# A nanobody against a nickel-type superoxide dismutase maturation protease

The target is the nickel-type superoxide dismutase maturation protease from an Acidobacteriota bacterium.

Target sequence: MLIGLGLFRRVRVSGHSMSPLLNDGDEVLVNMKAYVKSAPQMGDLVLSRHPLKRDLHIIKKVERMEPDGRLHLHGINHLESTDSRSFGAVGVRSILGKVVSIVATKTS

Starting nanobody, numbered sequentially along the chain: QVQLVESGGGLVQAGGSLRLSCAASGRTDSINSMGWFRQAPGKEREIVGAILLEYGLLYYADSVRGRVTISRDYAQNTVYLQMNSLKPEDTAVYYCAASTRLNLRAWGNPEGLKYWGQGTQVTVSS

Backbone model:
């Protein structure tokens, strides 16, 4: 796994849709090349374009996959998440990368 | 209700590698994260890194980032710590720990963790 060569993006979590897994203000590392040669898998945490709101990026879990390759994305916090339960499955081309680690949170 | 058993410690030359294992048993269905602390003589216990088991989400302390890898065996309740490029300052007792919380914030200090192994000694000689 190549780290620190511009293949990763540091992204700040905003909002509560992934709480308590990822909380508002957490910073995560996203592997922007995770899906160049591999498909997303169920359970992956992904950075995705929002299908309906221009320029909005979202972090969600891949809940299930359609036979045609489209993905259902869900937030962990059902009460605070607008996701595929509202806007349906998204194409794999909307997926920007895989969330692989937390690099900043209030731990100390 | 949860027992954690470390293995894989030992004596190794500087520049070498070791892989530690932590096997969890008992009521492991409530465990959401596992990870590692270490304690050198005369020092406080410090975080090495942790993983959220369901999602594979990782955290590594800055002092070890790039030199260690945490992984899991999905078929087993076992977490591994692969340590490379070992230095004498990595000499410590390494403790496996576990949490029932759904995030990694509990890993901010050892007092936030409920389940602990007995520790395994890693000694790095020059």
């Amino acid at each position: 796994m190549l780290i620190g060569l511009g293949l990763f993006r540091r992204v700040r979590v905003s909002g509560h849709s992934m709480s308590p897994l990822l909380n508002d203000g957490d910073e995560v590392l996203v592997n922007m090349k995770a899906y160049v040669k591999s498909a997303p898998q169920m359970g992956d945490l992904v950075l995705s374009r929002h299908p309906l709101k221009r320029d909005l990026h979202i972090i969600k879990k891949v809940e299930r996959m359609e036979p045609d390759g489209r993905l259902h994305l869900h937030g962990i916090n059902h009460l605070e998440s607008t996701d595929s339960r509202s806007f349906g499955a998204v194409g794999v081309r909307s997926i920007l990368g895989k969330v692989v680690s937390i690099v900043a949170t209030k731990t100390s | 209700q949860v027992q954690l058993v470390e293995s894989g410690g030992g004596l190794v030359q500087a520049g070498g590698s070791l892989r530690l294992s932590c096997a969890a048993s008992g009521r492991t269905d409530s465990i959401n994260s596992m990870g590692w602390f270490r304690q050198a003589p005369g020092k406080e216990r410090e975080i090495v890194g942790a993983i959220l088991l369901e999602y594979g989400l990782l955290y590594y302390a800055d002092s070890v980032r790039g030199r260690v890898t945490i992984s899991r065996d999905y078929a087993q309740n076992t977490v591994y710590l692969q340590m490379n490029s070992l230095k004498p300052e990595d000499t410590a007792v390494y403790y496996c720990a576990a949490s029932t919380r759904l995030n990694l914030r509990a890993w901010g200090n050892p007092e936030g963790l409920k389940y602990w192994g007995q520790g395994t000694q890693v000694t790095v000689s020059s």

Every structure and every effect on binding described here is a computed prediction, not a measurement.

Mutant 1. R105D, when placed in the starting design, our first reference, shifts predicted binding unfavorably. The binder's Arg105, in CDR3, lies against the target's Asn23 and forms a salt bridge with its Asp26. With aspartate there, no reliable complex emerges. The likely reason is that an attraction between opposite charges has become a repulsion between two acids.

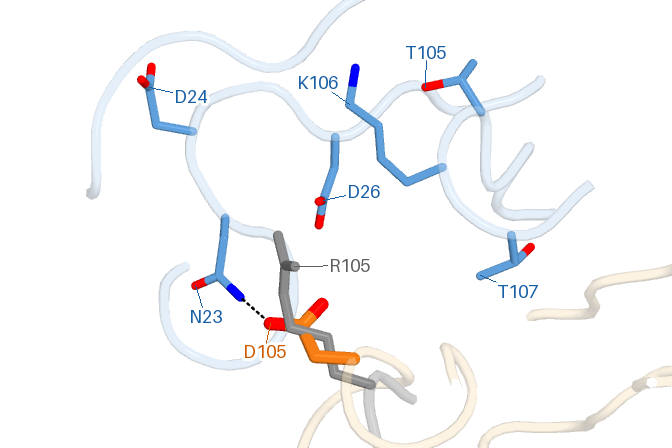
R105D near the target's Asn23 and Asp26, with the old side chain gray, the new one orange and target residues blue. Each close-up shows one of several predicted models, with close polar atoms joined by dashes; only those that persist from model to model count as bonds in the text.

Mutant 2. The L57I+L102V variant is predicted to be a weaker binder than the reference. The binder's Leu57, in CDR2, rests on the target's Ser101 and Ile102, while its Leu102, in CDR3, rests on the target's Pro20. Both replacements are hydrophobic but branch closer to the backbone, which may alter their fit. The mutant has no dependable placement on the target, so neither mutation can be singled out.

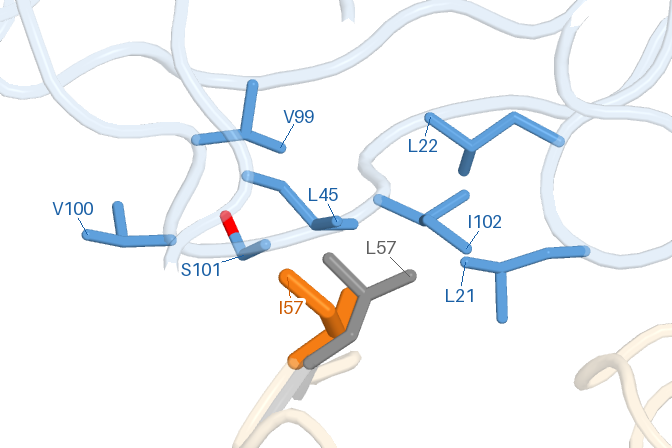
L57I beside the target's Leu21, Leu22, Leu45 and Val99 to Ile102.

Mutant 3. The L52K+G108A mutations compromise predicted affinity, and the binding geometry becomes uncertain. In the reference, Leu52 of CDR2 meets the target's Leu21, whereas Gly108 of CDR3 only grazes the target's Thr107. A charged lysine is a poor partner for leucine, making L52K the more plausible cause, although an effect of the alanine on loop shape cannot be excluded.

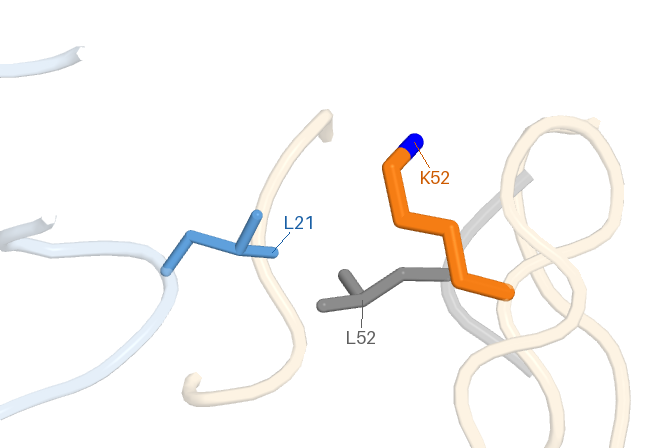
L52K next to the target's Leu21.

Mutant 4. L52A+L58S shifts modelled binding favorably and becomes the reference. At CDR2 position 58, serine keeps the backbone hydrogen bonds to the target's Val100 and Ile102, and trades leucine's contact with Ser101 for a further hydrogen bond to the Val100 backbone. Ala52 hardly reaches the target's Leu21, but the binder's Leu57 now engages the target's Leu21, Leu22 and Leu45. The smaller side chains may let CDR2 settle more closely, outweighing the loss of the binder's Asn103 hydrogen bond to the Pro20 backbone and its contact with Leu21.

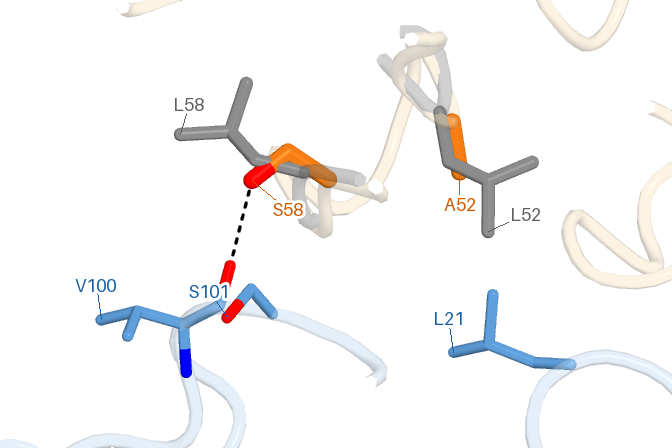
L58S and L52A with the target's Leu21, Val100 and Ser101.

Mutant 5. The S33N+N103D variant is predicted to be neither stronger nor weaker, so the reference stands. Binder position 33, in CDR1, makes no lasting contact as either residue. At CDR3 position 103, asparagine and aspartate both merely brush the target's Pro20 and Asn23, so there seems to be little to lose.

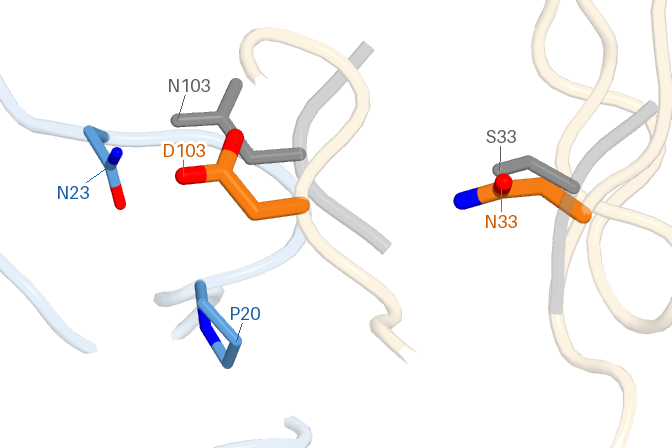
N103D and S33N, shown with the target's Pro20 and Asn23.

Mutant 6. The Y55I+Y59K+L102F mutations lower predicted affinity. Tyr55 in CDR2 spans the target's Leu21, Leu45, Lys61 and Ile76, and the shorter isoleucine misses Ile76. At binder position 59, lysine contacts the target's Ile102 where tyrosine contacted Ala104. The binder's Phe102 keeps Leu21 and reaches Ile76, but gives up Pro20. Poorer coverage of this largely nonpolar surface may explain the loss, though the individual effects cannot be separated.

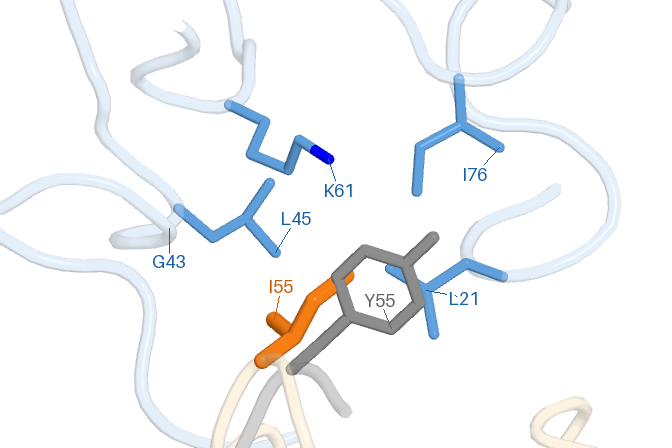
Y55I among the target's Leu21, Leu45, Lys61 and Ile76.

Mutant 7. L57I+N103Y moves predicted binding in a favorable direction, and both mutations are carried forward. Where Asn103 had only a glancing contact, the binder's Tyr103 lies against the target's Asn23 and Asp26 and hydrogen-bonds to Asp26. Ile57 keeps the target's Leu21 and Ile102 and adds Val100, but lets go of Leu22, Leu45 and Ser101. The binder's Arg65 also leaves the target's Val103. Tyrosine's reach and hydrogen bonding offer the likelier explanation, although it is not tested alone.

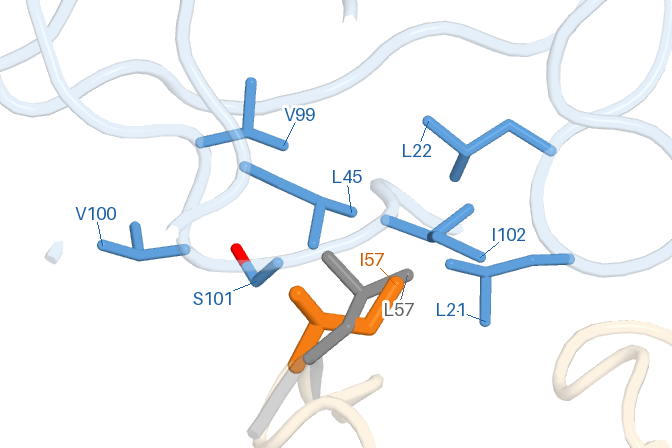
L57I amid the target's Leu21, Leu22, Leu45, Val100 and Ile102.

Mutant 8. The Y55I+Y103H variant is computed to be a far weaker binder, with no trustworthy docked arrangement. It removes both the tyrosine covering the target's Leu21, Leu45, Lys61 and Ile76 and the tyrosine bonded to its Asp26. Mutant 6 still docks with Ile55, so the collapse may reflect weakening CDR2 and CDR3 together in this way.

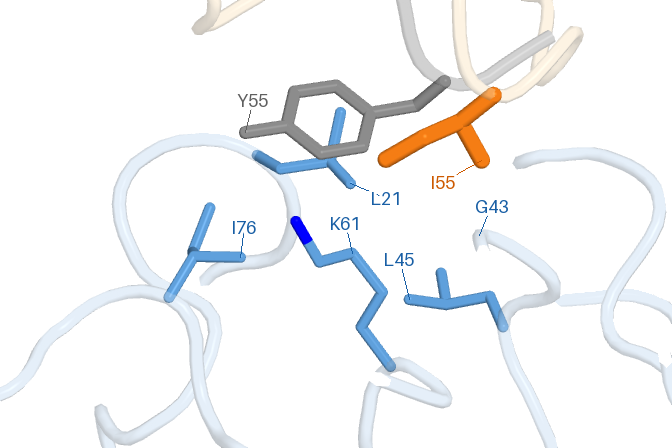
Y55I facing the target's Leu21, Gly43, Leu45, Lys61 and Ile76.

Mutant 9. The R105K mutation boosts predicted affinity and enters the reference. Like arginine, the binder's Lys105 forms a salt bridge with the target's Asp26 and leans on its Ile102. The unchanged contacts do not explain the gain. Read alongside mutant 1, however, this result suggests that the site needs a positive charge and that lysine supplies it better.

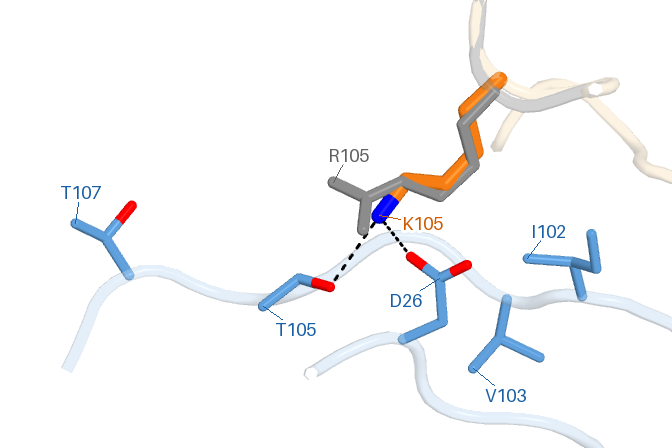
R105K with the target's Asp26, Ile102 and Thr105.

Mutant 10. I57A+S58H shifts predicted binding sharply for the worse, and the complex is no longer well defined. In this reference, the binder's Ile57 touches the target's Leu21, Val99 and Val100, while Ser58 pairs its backbone with Val100 and Ile102. Alanine probably leaves the hydrophobic patch underfilled, and a histidine ring may disturb the neighboring backbone pairing.

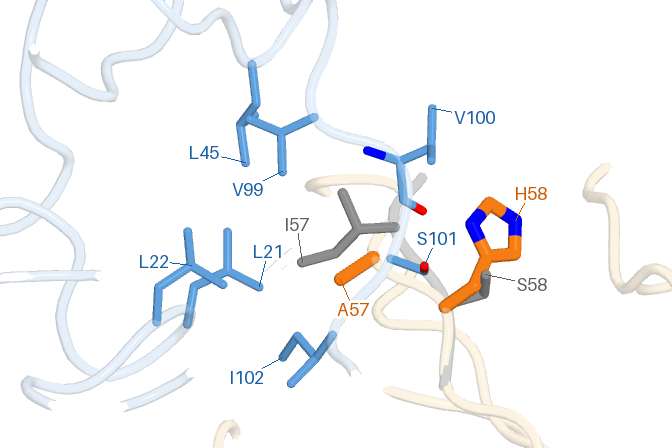
I57A and S58H, laid onto the earlier design's pose, near the target's Leu21 and Val99 to Ile102.

Mutant 11. The I31V+S58G+K105R variant is expected to bind more weakly than the reference. Binder position 31, in CDR1, has no persistent contact either way, and Gly58 retains the backbone hydrogen bonds. Arg105 keeps its partners and adds a hydrogen bond to the target's Thr105, while the binder's Tyr103 gains Pro20. These extra contacts do not account for a loss. Reversing mutant 9 probably contributes, and glycine may make CDR2 too flexible.

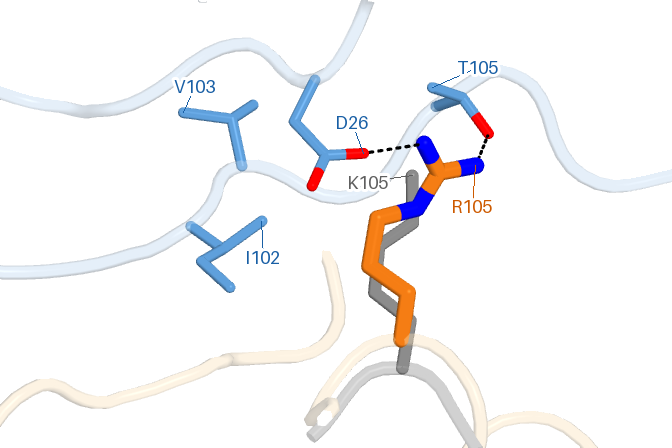
K105R beside the target's Asp26, Ile102, Val103 and Thr105.

Mutant 12. The Y103D+K105R mutations severely compromise predicted affinity. The binder's Asp103 only skims the target's Pro20 and Asn23, losing tyrosine's hold on Asp26. Arg105 keeps the salt bridge but moves from the target's Ile102 to Asn23 and Thr105, and the contacts of the binder's Ile57 and Arg65 also rearrange. Aspartate is harmless in mutant 5, where it replaces a weakly engaged asparagine, so the cost here probably comes from losing tyrosine on top of losing lysine.

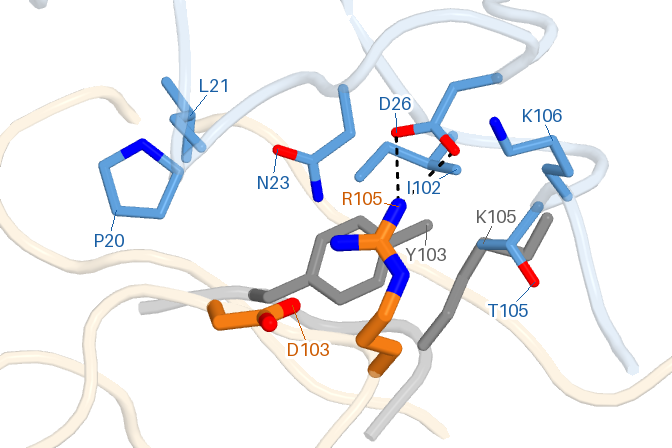
K105R and Y103D around the target's Pro20, Asn23, Asp26, Ile102 and Thr105.

Mutant 13. Y55S+S58R, when placed in the reference, shifts modelled binding very unfavorably and yields no convincing complex. Serine is too small to replace the binder's Tyr55 across the target's Leu21, Leu45, Lys61 and Ile76. Arginine brings a long, charged side chain to the point where the binder's backbone meets the target's Val100 and Ile102. Either change could be responsible.

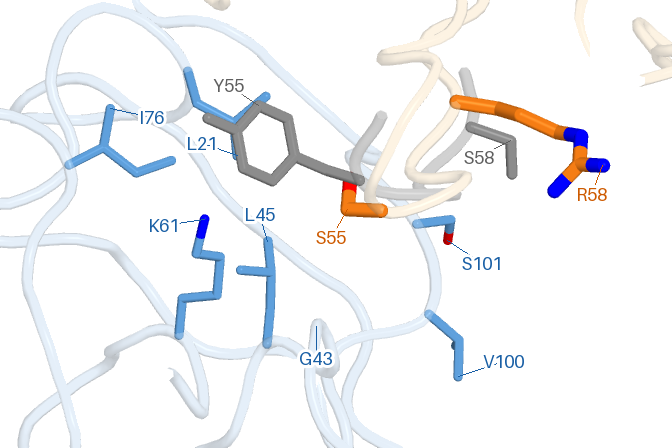
Y55S and S58R with the target's Leu21, Leu45, Lys61, Ile76, Val100 and Ser101.

Mutant 14. The I57L+Y59F+G108R variant is the stronger binder in the prediction and becomes the reference. Restored Leu57 covers the target's Leu21, Leu22, Leu45, Ser101 and Ile102, where isoleucine reached Leu21, Val99 and Val100. The binder's Phe59 keeps the target's Ile102 and adds Ala104, while Arg108 comes only into light contact with the target's Ala104 and Thr105. Broader hydrophobic packing by CDR2 is a reasonable explanation, but no one mutation can be credited.

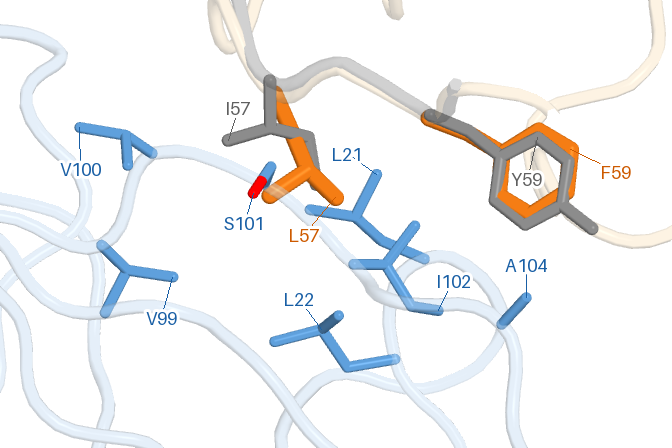
I57L and Y59F against the target's Leu21, Leu22, Ser101, Ile102 and Ala104.

Mutant 15. The T100K mutation spares predicted affinity and is not kept. Although binder position 100 belongs to CDR3, neither threonine nor lysine holds a contact with the target, so the added charge apparently has nothing to act on.

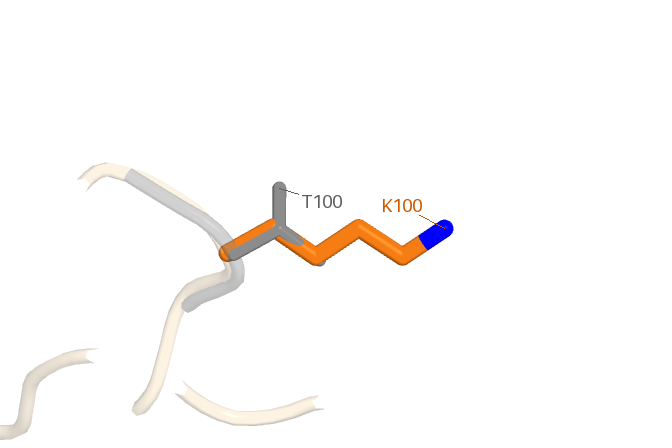
T100K, with no target residue close enough to be drawn.

Mutant 16. Y55E+L57Y+S58Q turns predicted binding strongly for the worse, leaving no credible binding mode. Glutamate puts a charge where the binder's Tyr55 covers the target's Leu21, Leu45 and Ile76, and the nearby Lys61 evidently does not rescue it. Tyrosine may be too bulky for the site of Leu57, and glutamine may not reproduce the Ser58 hydrogen bond to the target's Val100 backbone. Their separate costs are unknown.

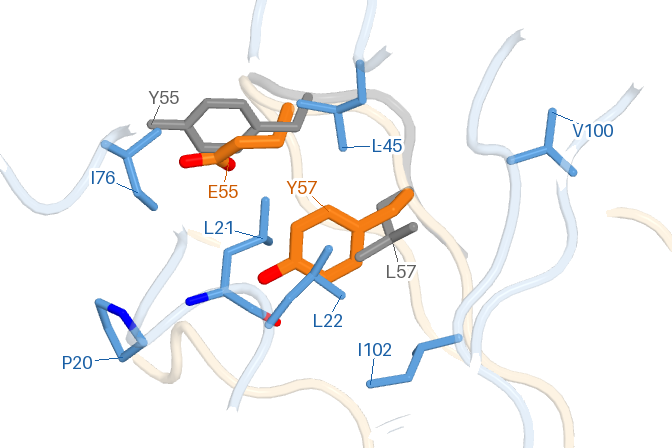
L57Y and Y55E, laid onto the earlier design's pose, near the target's Leu21, Leu22, Leu45, Ile76 and Ile102.

Mutant 17. The N32K variant is modelled as neither stronger nor weaker, and the reference is unchanged. Like its CDR1 neighbors 31 and 33, binder position 32 has no stable contact before or after mutation, suggesting that this stretch contributes little directly.

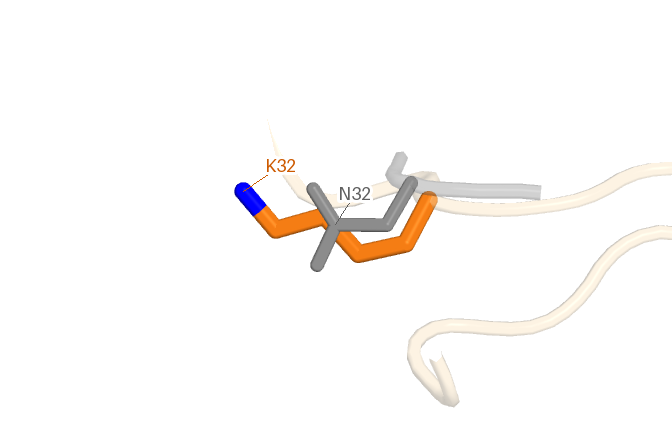
N32K, with no target residue near enough to appear.

Mutant 18. The E54K+Y103N mutations reduce predicted affinity. Glu54 in CDR2 forms a salt bridge with the target's Lys61, and the mutation sets two positive charges side by side. The binder's Asn103 loses tyrosine's hydrogen bond to Asp26 and makes only slight contact with Pro20 and Asn23. Both changes plausibly hurt, and a new hydrogen bond from the binder's Arg65 to the target's Ile102 backbone does not appear to compensate.

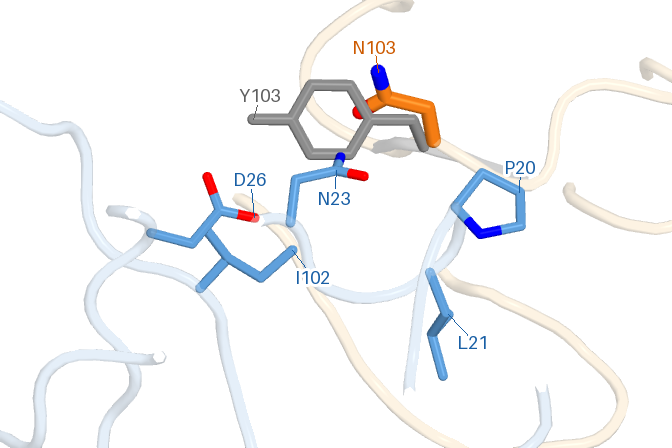
Y103N near the target's Pro20, Asn23 and Asp26.

Mutant 19. E111R leaves predicted binding where it was and is not adopted. Neither residue at this CDR3 position engages the target steadily. In contrast to position 105, a charge reversal here has no partner, which probably explains why it is tolerated.

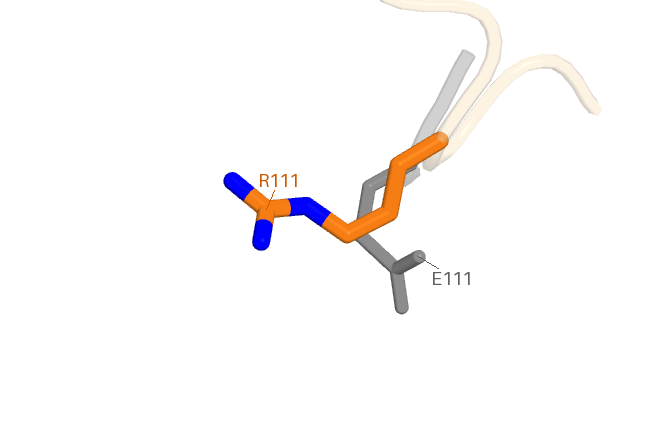
E111R, with no target residue within drawing range.

The best design overall is mutant 14, which has a confidently modelled interface and is predicted to bind far better than the start. It carries L52A+L58S+Y59F+N103Y+R105K+G108R, with position 57 back at its original leucine.

Final sequence: QVQLVESGGGLVQAGGSLRLSCAASGRTDSINSMGWFRQAPGKEREIVGAIALEYGLSFYADSVRGRVTISRDYAQNTVYLQMNSLKPEDTAVYYCAASTRLYLKAWRNPEGLKYWGQGTQVTVSS

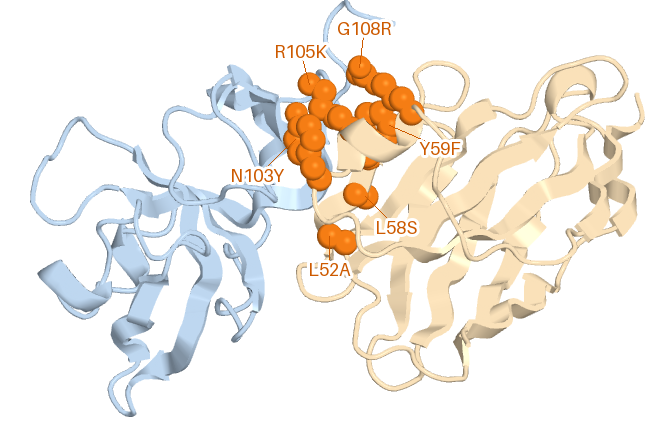
The final complex, with the target pale blue, the binder pale orange and side chains that differ from the start as orange spheres.

The predictions favor a binder whose CDR2 covers the target's hydrophobic surface and pairs with its exposed strand backbone. That means a large aromatic residue, tyrosine, at binder position 55 over the target's Leu21, Leu45 and Ile76, and leucine at 57 against Leu21, Leu22, Leu45 and Ile102, with isoleucine a workable alternative. Serine suits position 58, where the backbone bonds to the target's Val100 and Ile102, and is favored together with a small alanine at 52. Phenylalanine at 59 extends the contact to the target's Ala104, and CDR3 leucines at 102 and 104 cover the target's Pro20 and Leu21 and its Ile102, respectively.

Around this core, the predictions favor complementary polar groups: an acid at binder position 54 for the target's Lys61, and tyrosine at 103 with lysine at 105 for its Asp26. They disfavor like charges facing either target residue, charged side chains at 52 or 55, shorter replacements for either tyrosine, and alanine or tyrosine at 57. Histidine, arginine and glutamine at 58 also appear only in much weaker predicted binders. Most of these preferences come from combined mutations, so those isolated at position 105 are the firmest. Changes at binder positions 32, 33, 100 and 111, which lack steady target contacts, make little predicted difference.